The target is an XRE-family helix-turn-helix transcriptional regulator from Clostridium, or possibly one domain of it.

Target sequence: MSKLRQLRNHQGKTRKFVAKGLGVTPDHLSNIERGSTPLNLIQIKKLAQIYNVSFSEMAEIALITFERRELDD

Starting nanobody, numbered sequentially along the chain: QVQLVESGGGLVQAGGSLKVSCAASGRSVSDLSMAWFRQAPGKEREFVSGINIAGITKYADSVKGRFTISRDNTKNTVSLQMDSLKPEDTAVYYCAANLRNLLSLSFSILFDYWGQGTQVTVSS

Folding the sequences together gives this model.
């Protein structure tokens, strides 16, 4: 499970809820969480607000998720 | 591939000192970002201190000036010297590590490897 998905599950939030807050479809969020699609800076800022973490914490999780996207395959 | 074993926990009187150590195997501590977290009964796990690969150290506000993290490449350990101990410091202390040079040392979800914990008890 990617670090992004671990964070969402840890906070008990659904894909629908987070995707709505981010302005994307739930399927697009799934691609982001797998690391198939990188987050941009605005999306990192929005996710940091949704998850109540700092921008730097969110950015580091996002980077690790993208860099490790095929480790689970 | 990284195993972490904490040691050095015990019972100490308030105002006293204690050193806990985390021995790593499978990788050199110079190639790990490492941190100490602690958890008291009925409380959430909280960050105590960390040191990344680059040698940058971080401390929780509640322990600054009392606790010192250090890395010993010869013994392959990371240690936490705890001075001026208070009953509030009573907890299980966990060592954690990641193979990446972490910037966000206090964010526990970033750590892939965890030790079993060592109990520190500070009596009043």

All structures and binding effects described here are predictions, and none has been measured.

## Round 1: L103R

Q: With the starting nanobody as the template, what does L103R in its CDR3 loop do?

A: By the model, binding is about as likely as before. The binder's L103 hydrogen-bonds to the target's E60 through its backbone, and R103 does the same. Despite the nearby acid, the new positive charge forms no salt bridge. The template keeps L103.

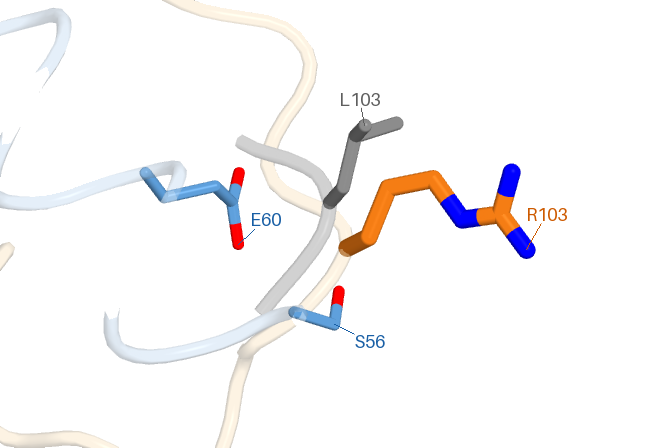
L103R with target residues S56 and E60; in the close-ups the old side chain is gray, the new one orange and the target's residues blue. Here and below, any dashes link polar atoms that lie close in one sampled model; a bond that most other predictions lack is treated as absent in the text.

## Round 2: F111Q

Q: What happens when F111Q replaces a CDR3 ring with a polar amide?

A: The variant is less likely to bind, by the model. The binder's F111 only grazes the target's K3, yet the variant cannot be placed reliably on the target. So little contact does not explain the loss, though the ring may support the loop's shape. F111 stays.

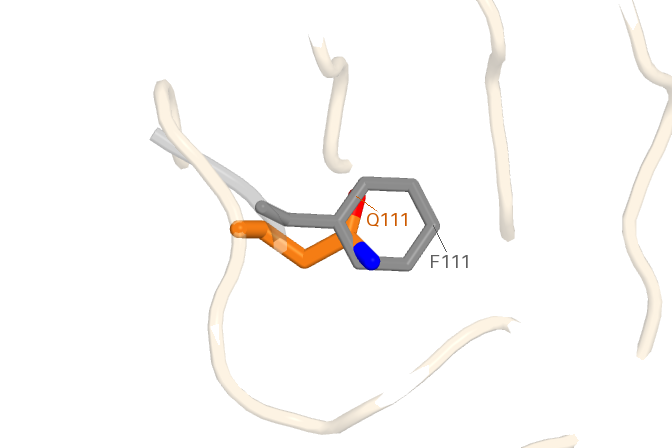
F111Q, with the variant laid onto the earlier design's pose and no target residue close enough to be drawn.

## Round 3: L103F

Q: How does the aromatic substitution L103F fare?

A: The model rates this design more likely to bind. F103 keeps the backbone hydrogen bond to the target's E60 and also rests against that residue. A flat ring can cover the nonpolar stem of a glutamate, which may account for the gain. L103F joins the template.

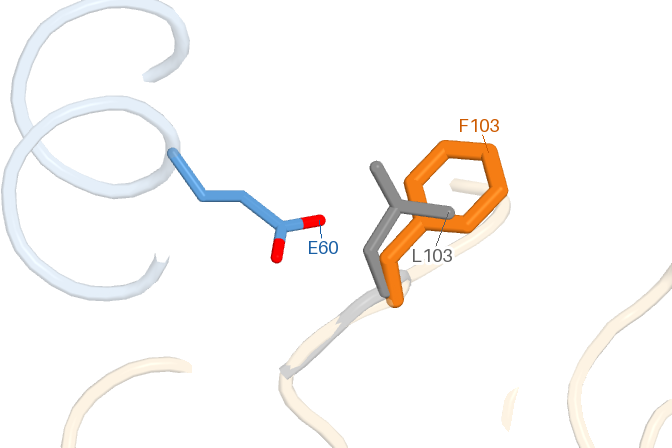
L103F with the target's E60.

## Round 4: L99R

Q: What comes of L99R, near the start of CDR3?

A: The modelled likelihood of binding hardly moves. The binder's L99 has no consistent contact with the target, while R99 forms a salt bridge with D73, the last residue of the target sequence. A charge pair at a chain end, probably mobile and exposed to water, may be worth little. The template retains L99.

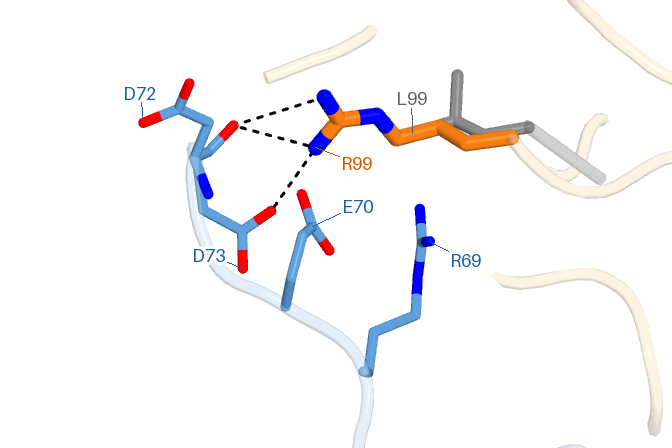
L99R with target residues R69, E70, D72 and D73.

## Round 5: S106R

Q: What does S106R, in the middle of CDR3, change?

A: Binding becomes more likely, by the model. The binder's S106 only brushes the target's E57, whereas the long, positive R106 forms a salt bridge with it. Elsewhere, the binder's L110 gains contact with the target's K3, and both F103 and L110 lose their packing against E60. The new charge pair plausibly outweighs those losses. S106R is carried forward alongside L103F.

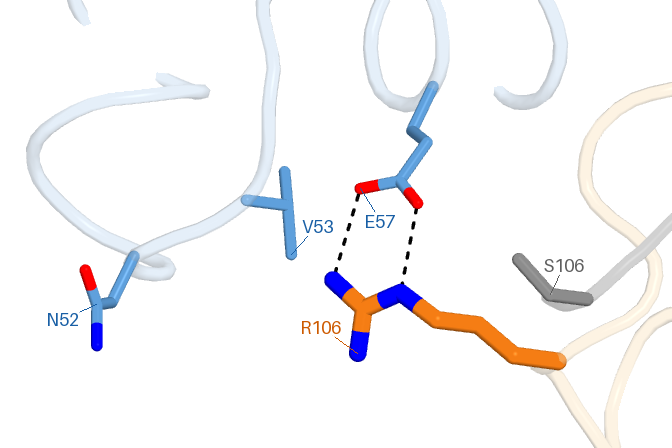
S106R with target residues N52, V53 and E57.

## Round 6: I109V

Q: What follows from shortening a CDR3 side chain with I109V?

A: This variant is less likely to bind in the model. The template's I109 makes a backbone hydrogen bond to the target's K3 and lies against Q6, L7 and H10 on the same helix. V109 keeps the bond and Q6 but no longer reaches L7 or H10. The binder's F107 also loses the target's L7 and I61, suggesting that the two side chains pack as a unit. I109 stays.

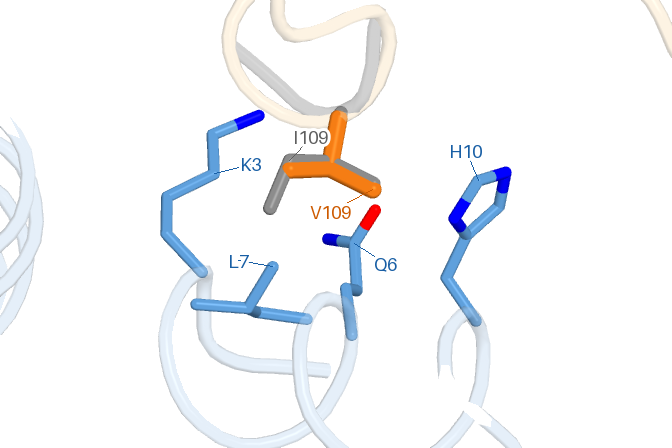
I109V with target residues K3, Q6, L7 and H10.

## Round 7: I109D

Q: How does an acid fare at the same position, with I109D?

A: The model judges the design less likely to bind. D109 keeps the backbone bond to the target's K3 and the contact with Q6, and it trades packing against H10 for a hydrogen bond. Both it and the binder's F107 lose the target's L7, and the binder's S104 stops resting against E57. A new polar bond apparently cannot repay the lost nonpolar contact. The template is unchanged.

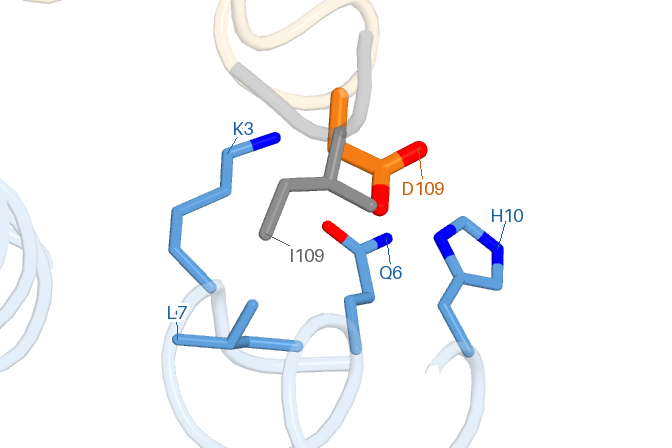
I109D with target residues K3, Q6, L7 and H10.

## Round 8: S104R

Q: What is the effect of S104R, a long, positive side chain in CDR3?

A: By the model, the variant is far less likely to bind. The binder's S104 sits against the target's E57 and hydrogen-bonds to E60 through both backbone and side chain. With arginine, no dependable binding arrangement emerges. Its charge complements these acids, so its bulk or the missing hydroxyl is the likelier problem. S104 is kept.

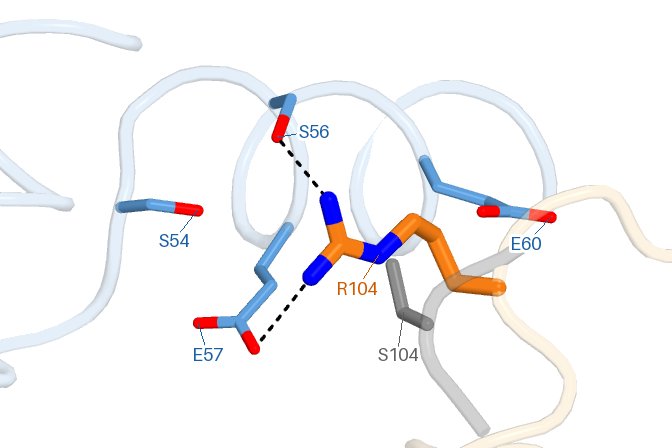
S104R with target residues S54, S56, E57 and E60.

## Round 9: S104D

Q: And what about the short, negative side chain of S104D?

A: Here too, binding is far less likely in the model. The variant finds no reliable placement. Aspartate normally cannot donate the side-chain hydrogen bond that serine offers the target's E60, and it would bring negative charge close to E57 and E60. With both charges faring poorly, the site appears to favor a small, neutral donor. S104 remains.

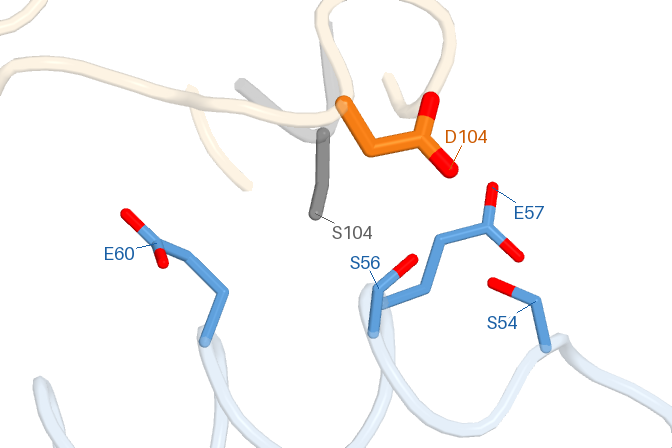
S104D with target residues S54, S56, E57 and E60.

## Round 10: F103Y

Q: What does adding a hydroxyl with F103Y do?

A: The design is about as likely to bind as the template, by the model. In the current template, F103 holds the target's E60 only by its backbone hydrogen bond, and Y103 does likewise. The hydroxyl finds no partner, and either ring seems acceptable. The template keeps F103.

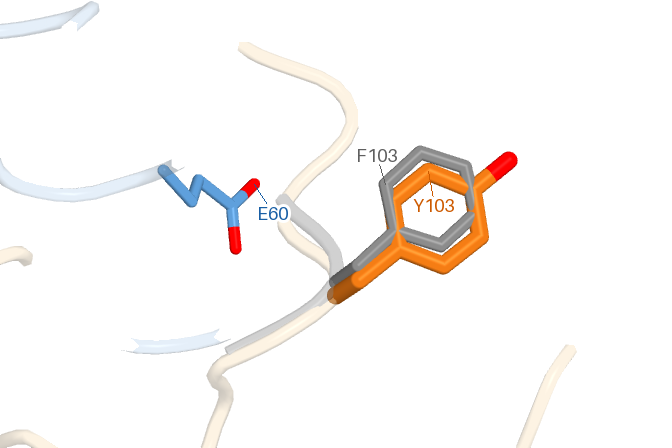
F103Y with the target's E60.

## Round 11: F107K

Q: How does the design respond to F107K in CDR3?

A: Its modelled likelihood of binding falls steeply. The binder's F107 nestles among the target's L7, V53, E57 and I61, a mostly nonpolar patch that bridges two helices. The lysine variant has no trustworthy position on the target. Although lysine could in principle pair with E57, it is probably a poor replacement for a ring covering hydrophobic side chains. F107 stays.

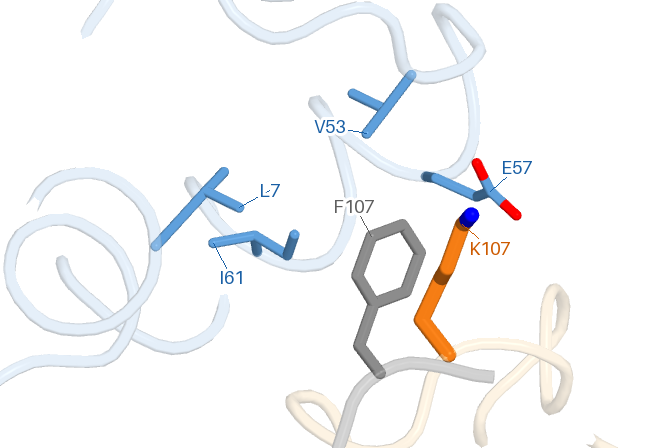
F107K with target residues L7, V53, E57 and I61.

## Round 12: L102R

Q: What results from the CDR3 substitution L102R?

A: The model finds the variant much less likely to bind. The binder's L102 has only glancing contact with the target's E60 and I64, yet with arginine the complex settles into no convincing arrangement. Those contacts do not explain so large a loss, and the leucine may instead help to shape the loop. L102 is retained.

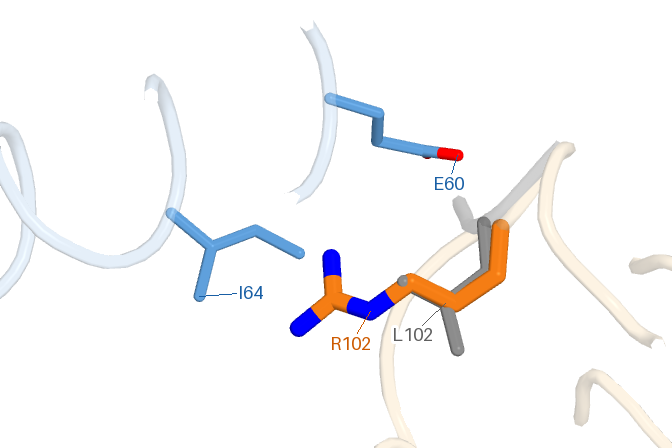
L102R with target residues E60 and I64.

## Round 13: N101Y

Q: What happens when N101Y enlarges the preceding CDR3 residue?

A: Binding is far less likely, by the model. The binder's N101 and its replacement both just skim the target's E60, and the only contact lost is between the binder's F107 and the target's L7. That hardly accounts for the size of the drop, though a bulky ring might disturb a turn that suits asparagine. N101 stays.

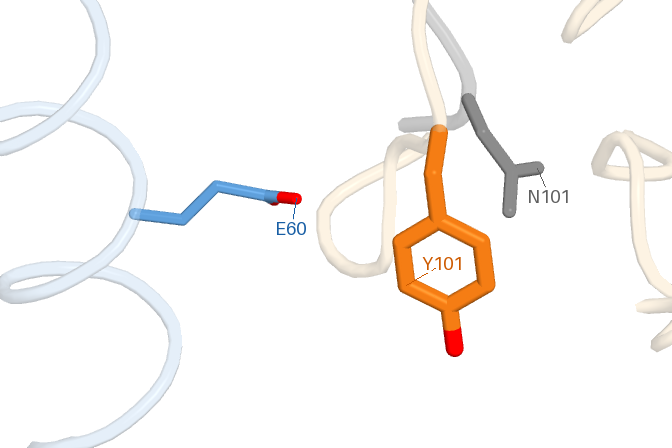
N101Y with the target's E60.

## Round 14: R100Y

Q: What does exchanging a CDR3 charge for a ring, R100Y, do?

A: It leaves the design less likely to bind in the model. The binder's R100 lies against the target's I64 and forms a salt bridge with E67. Y100 keeps the I64 contact but loses the bridge, and the binder's F107 again loses the target's L7. Arginine seems to suit this spot by offering both a nonpolar stem and a charged tip. The template keeps R100.

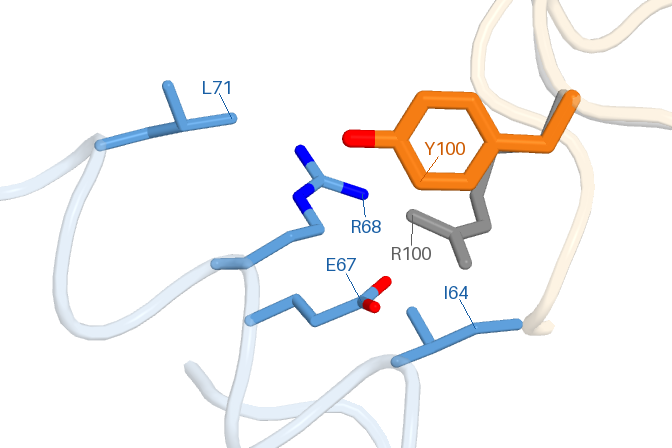
R100Y with target residues I64, E67, R68 and L71.

## Round 15: I109F

Q: How does I109F compare with the template?

A: It is more likely to bind, by the model. Like isoleucine, F109 bonds to the target's K3 through its backbone and contacts Q6, L7 and H10. The binder's F107 now also reaches H10, and F103 regains its packing against the target's E60, although the binder's D112 loses its salt bridge with K3. The larger nonpolar side chain probably fills this surface better, consistent with the losses for valine and aspartate. I109F joins the template.

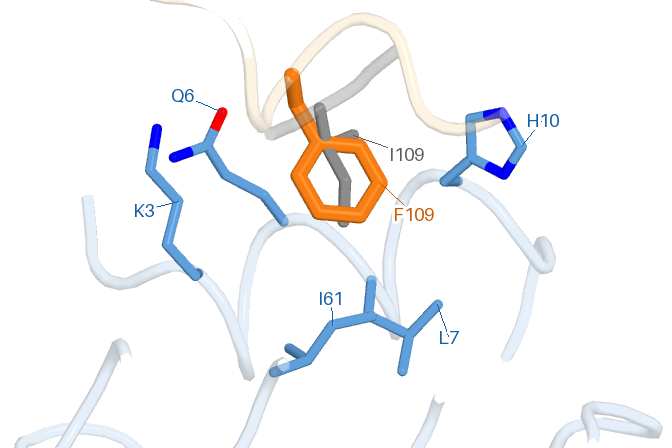
I109F with target residues K3, Q6, L7, H10 and I61.

## Round 16: F109Y

Q: What does a hydroxyl on this ring, F109Y, bring?

A: The model makes this variant less likely to bind than the template. Y109 keeps the same contacts with the target's K3, Q6, L7 and H10. However, the binder's F107 loses L7 and H10, and F103 loses its packing against the target's E60. The hydroxyl gains no hydrogen bond and may shift the loop enough to loosen its neighbors. F109 stays.

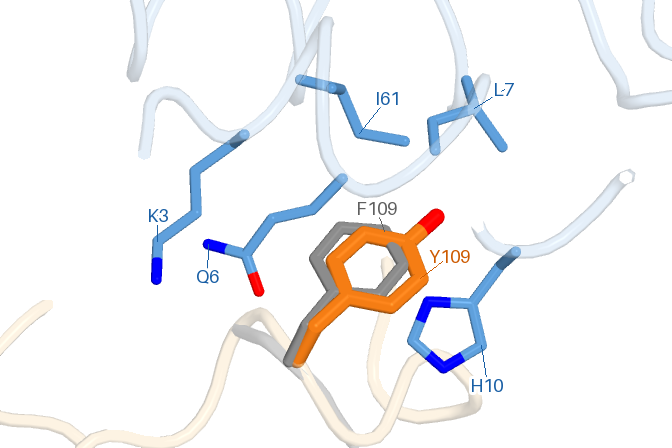
F109Y with target residues K3, Q6, L7, H10 and I61.

## The final design

The best design carries L103F, S106R and I109F. By the model, it is far more likely to bind than the starting nanobody, and its predicted interface is moderately confident.

Final sequence: QVQLVESGGGLVQAGGSLKVSCAASGRSVSDLSMAWFRQAPGKEREFVSGINIAGITKYADSVKGRFTISRDNTKNTVSLQMDSLKPEDTAVYYCAANLRNLFSLRFSFLFDYWGQGTQVTVSS

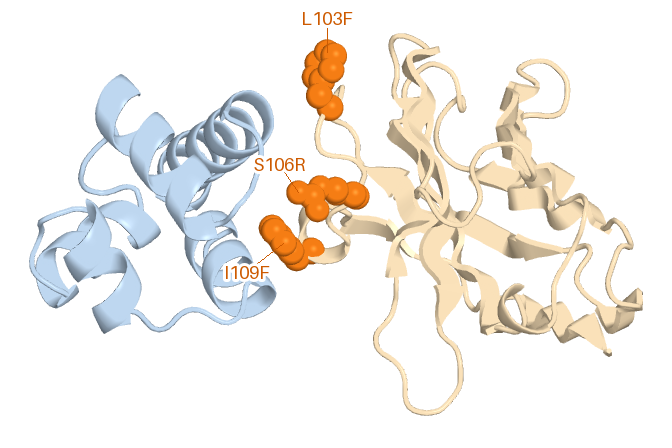
The whole final complex, with the target pale blue, the binder pale orange and the side chains that differ from the start as orange spheres.

## What this target wants

CDR3 carries the predicted interface. Against the target's mostly nonpolar patch, the predictions favor phenylalanine at binder positions 107 and 109. F107 covers the target's L7, H10, E57 and I61, while F109 lies along Q6, L7 and H10 and bonds to K3 through its backbone. The binder's L110 adds contact with K3 and I61.

Along the target's acidic helix, they favor arginine at binder position 100 for E67 and at 106 for E57. Near the target's E60, they favor a small serine at 104 and an aromatic ring at 103. The binder's D112 pairs with the target's R68, but its contribution is untested.

The predictions argue against either charge at 104, lysine at 107, tyrosine at 100, and valine, aspartate or tyrosine in place of F109. They also favor keeping N101, L102 and F111, despite how little these touch the target. Nearby acids alone do not justify an arginine: at 99 and 103 it brings no predicted gain, and at 102 and 104 a large loss.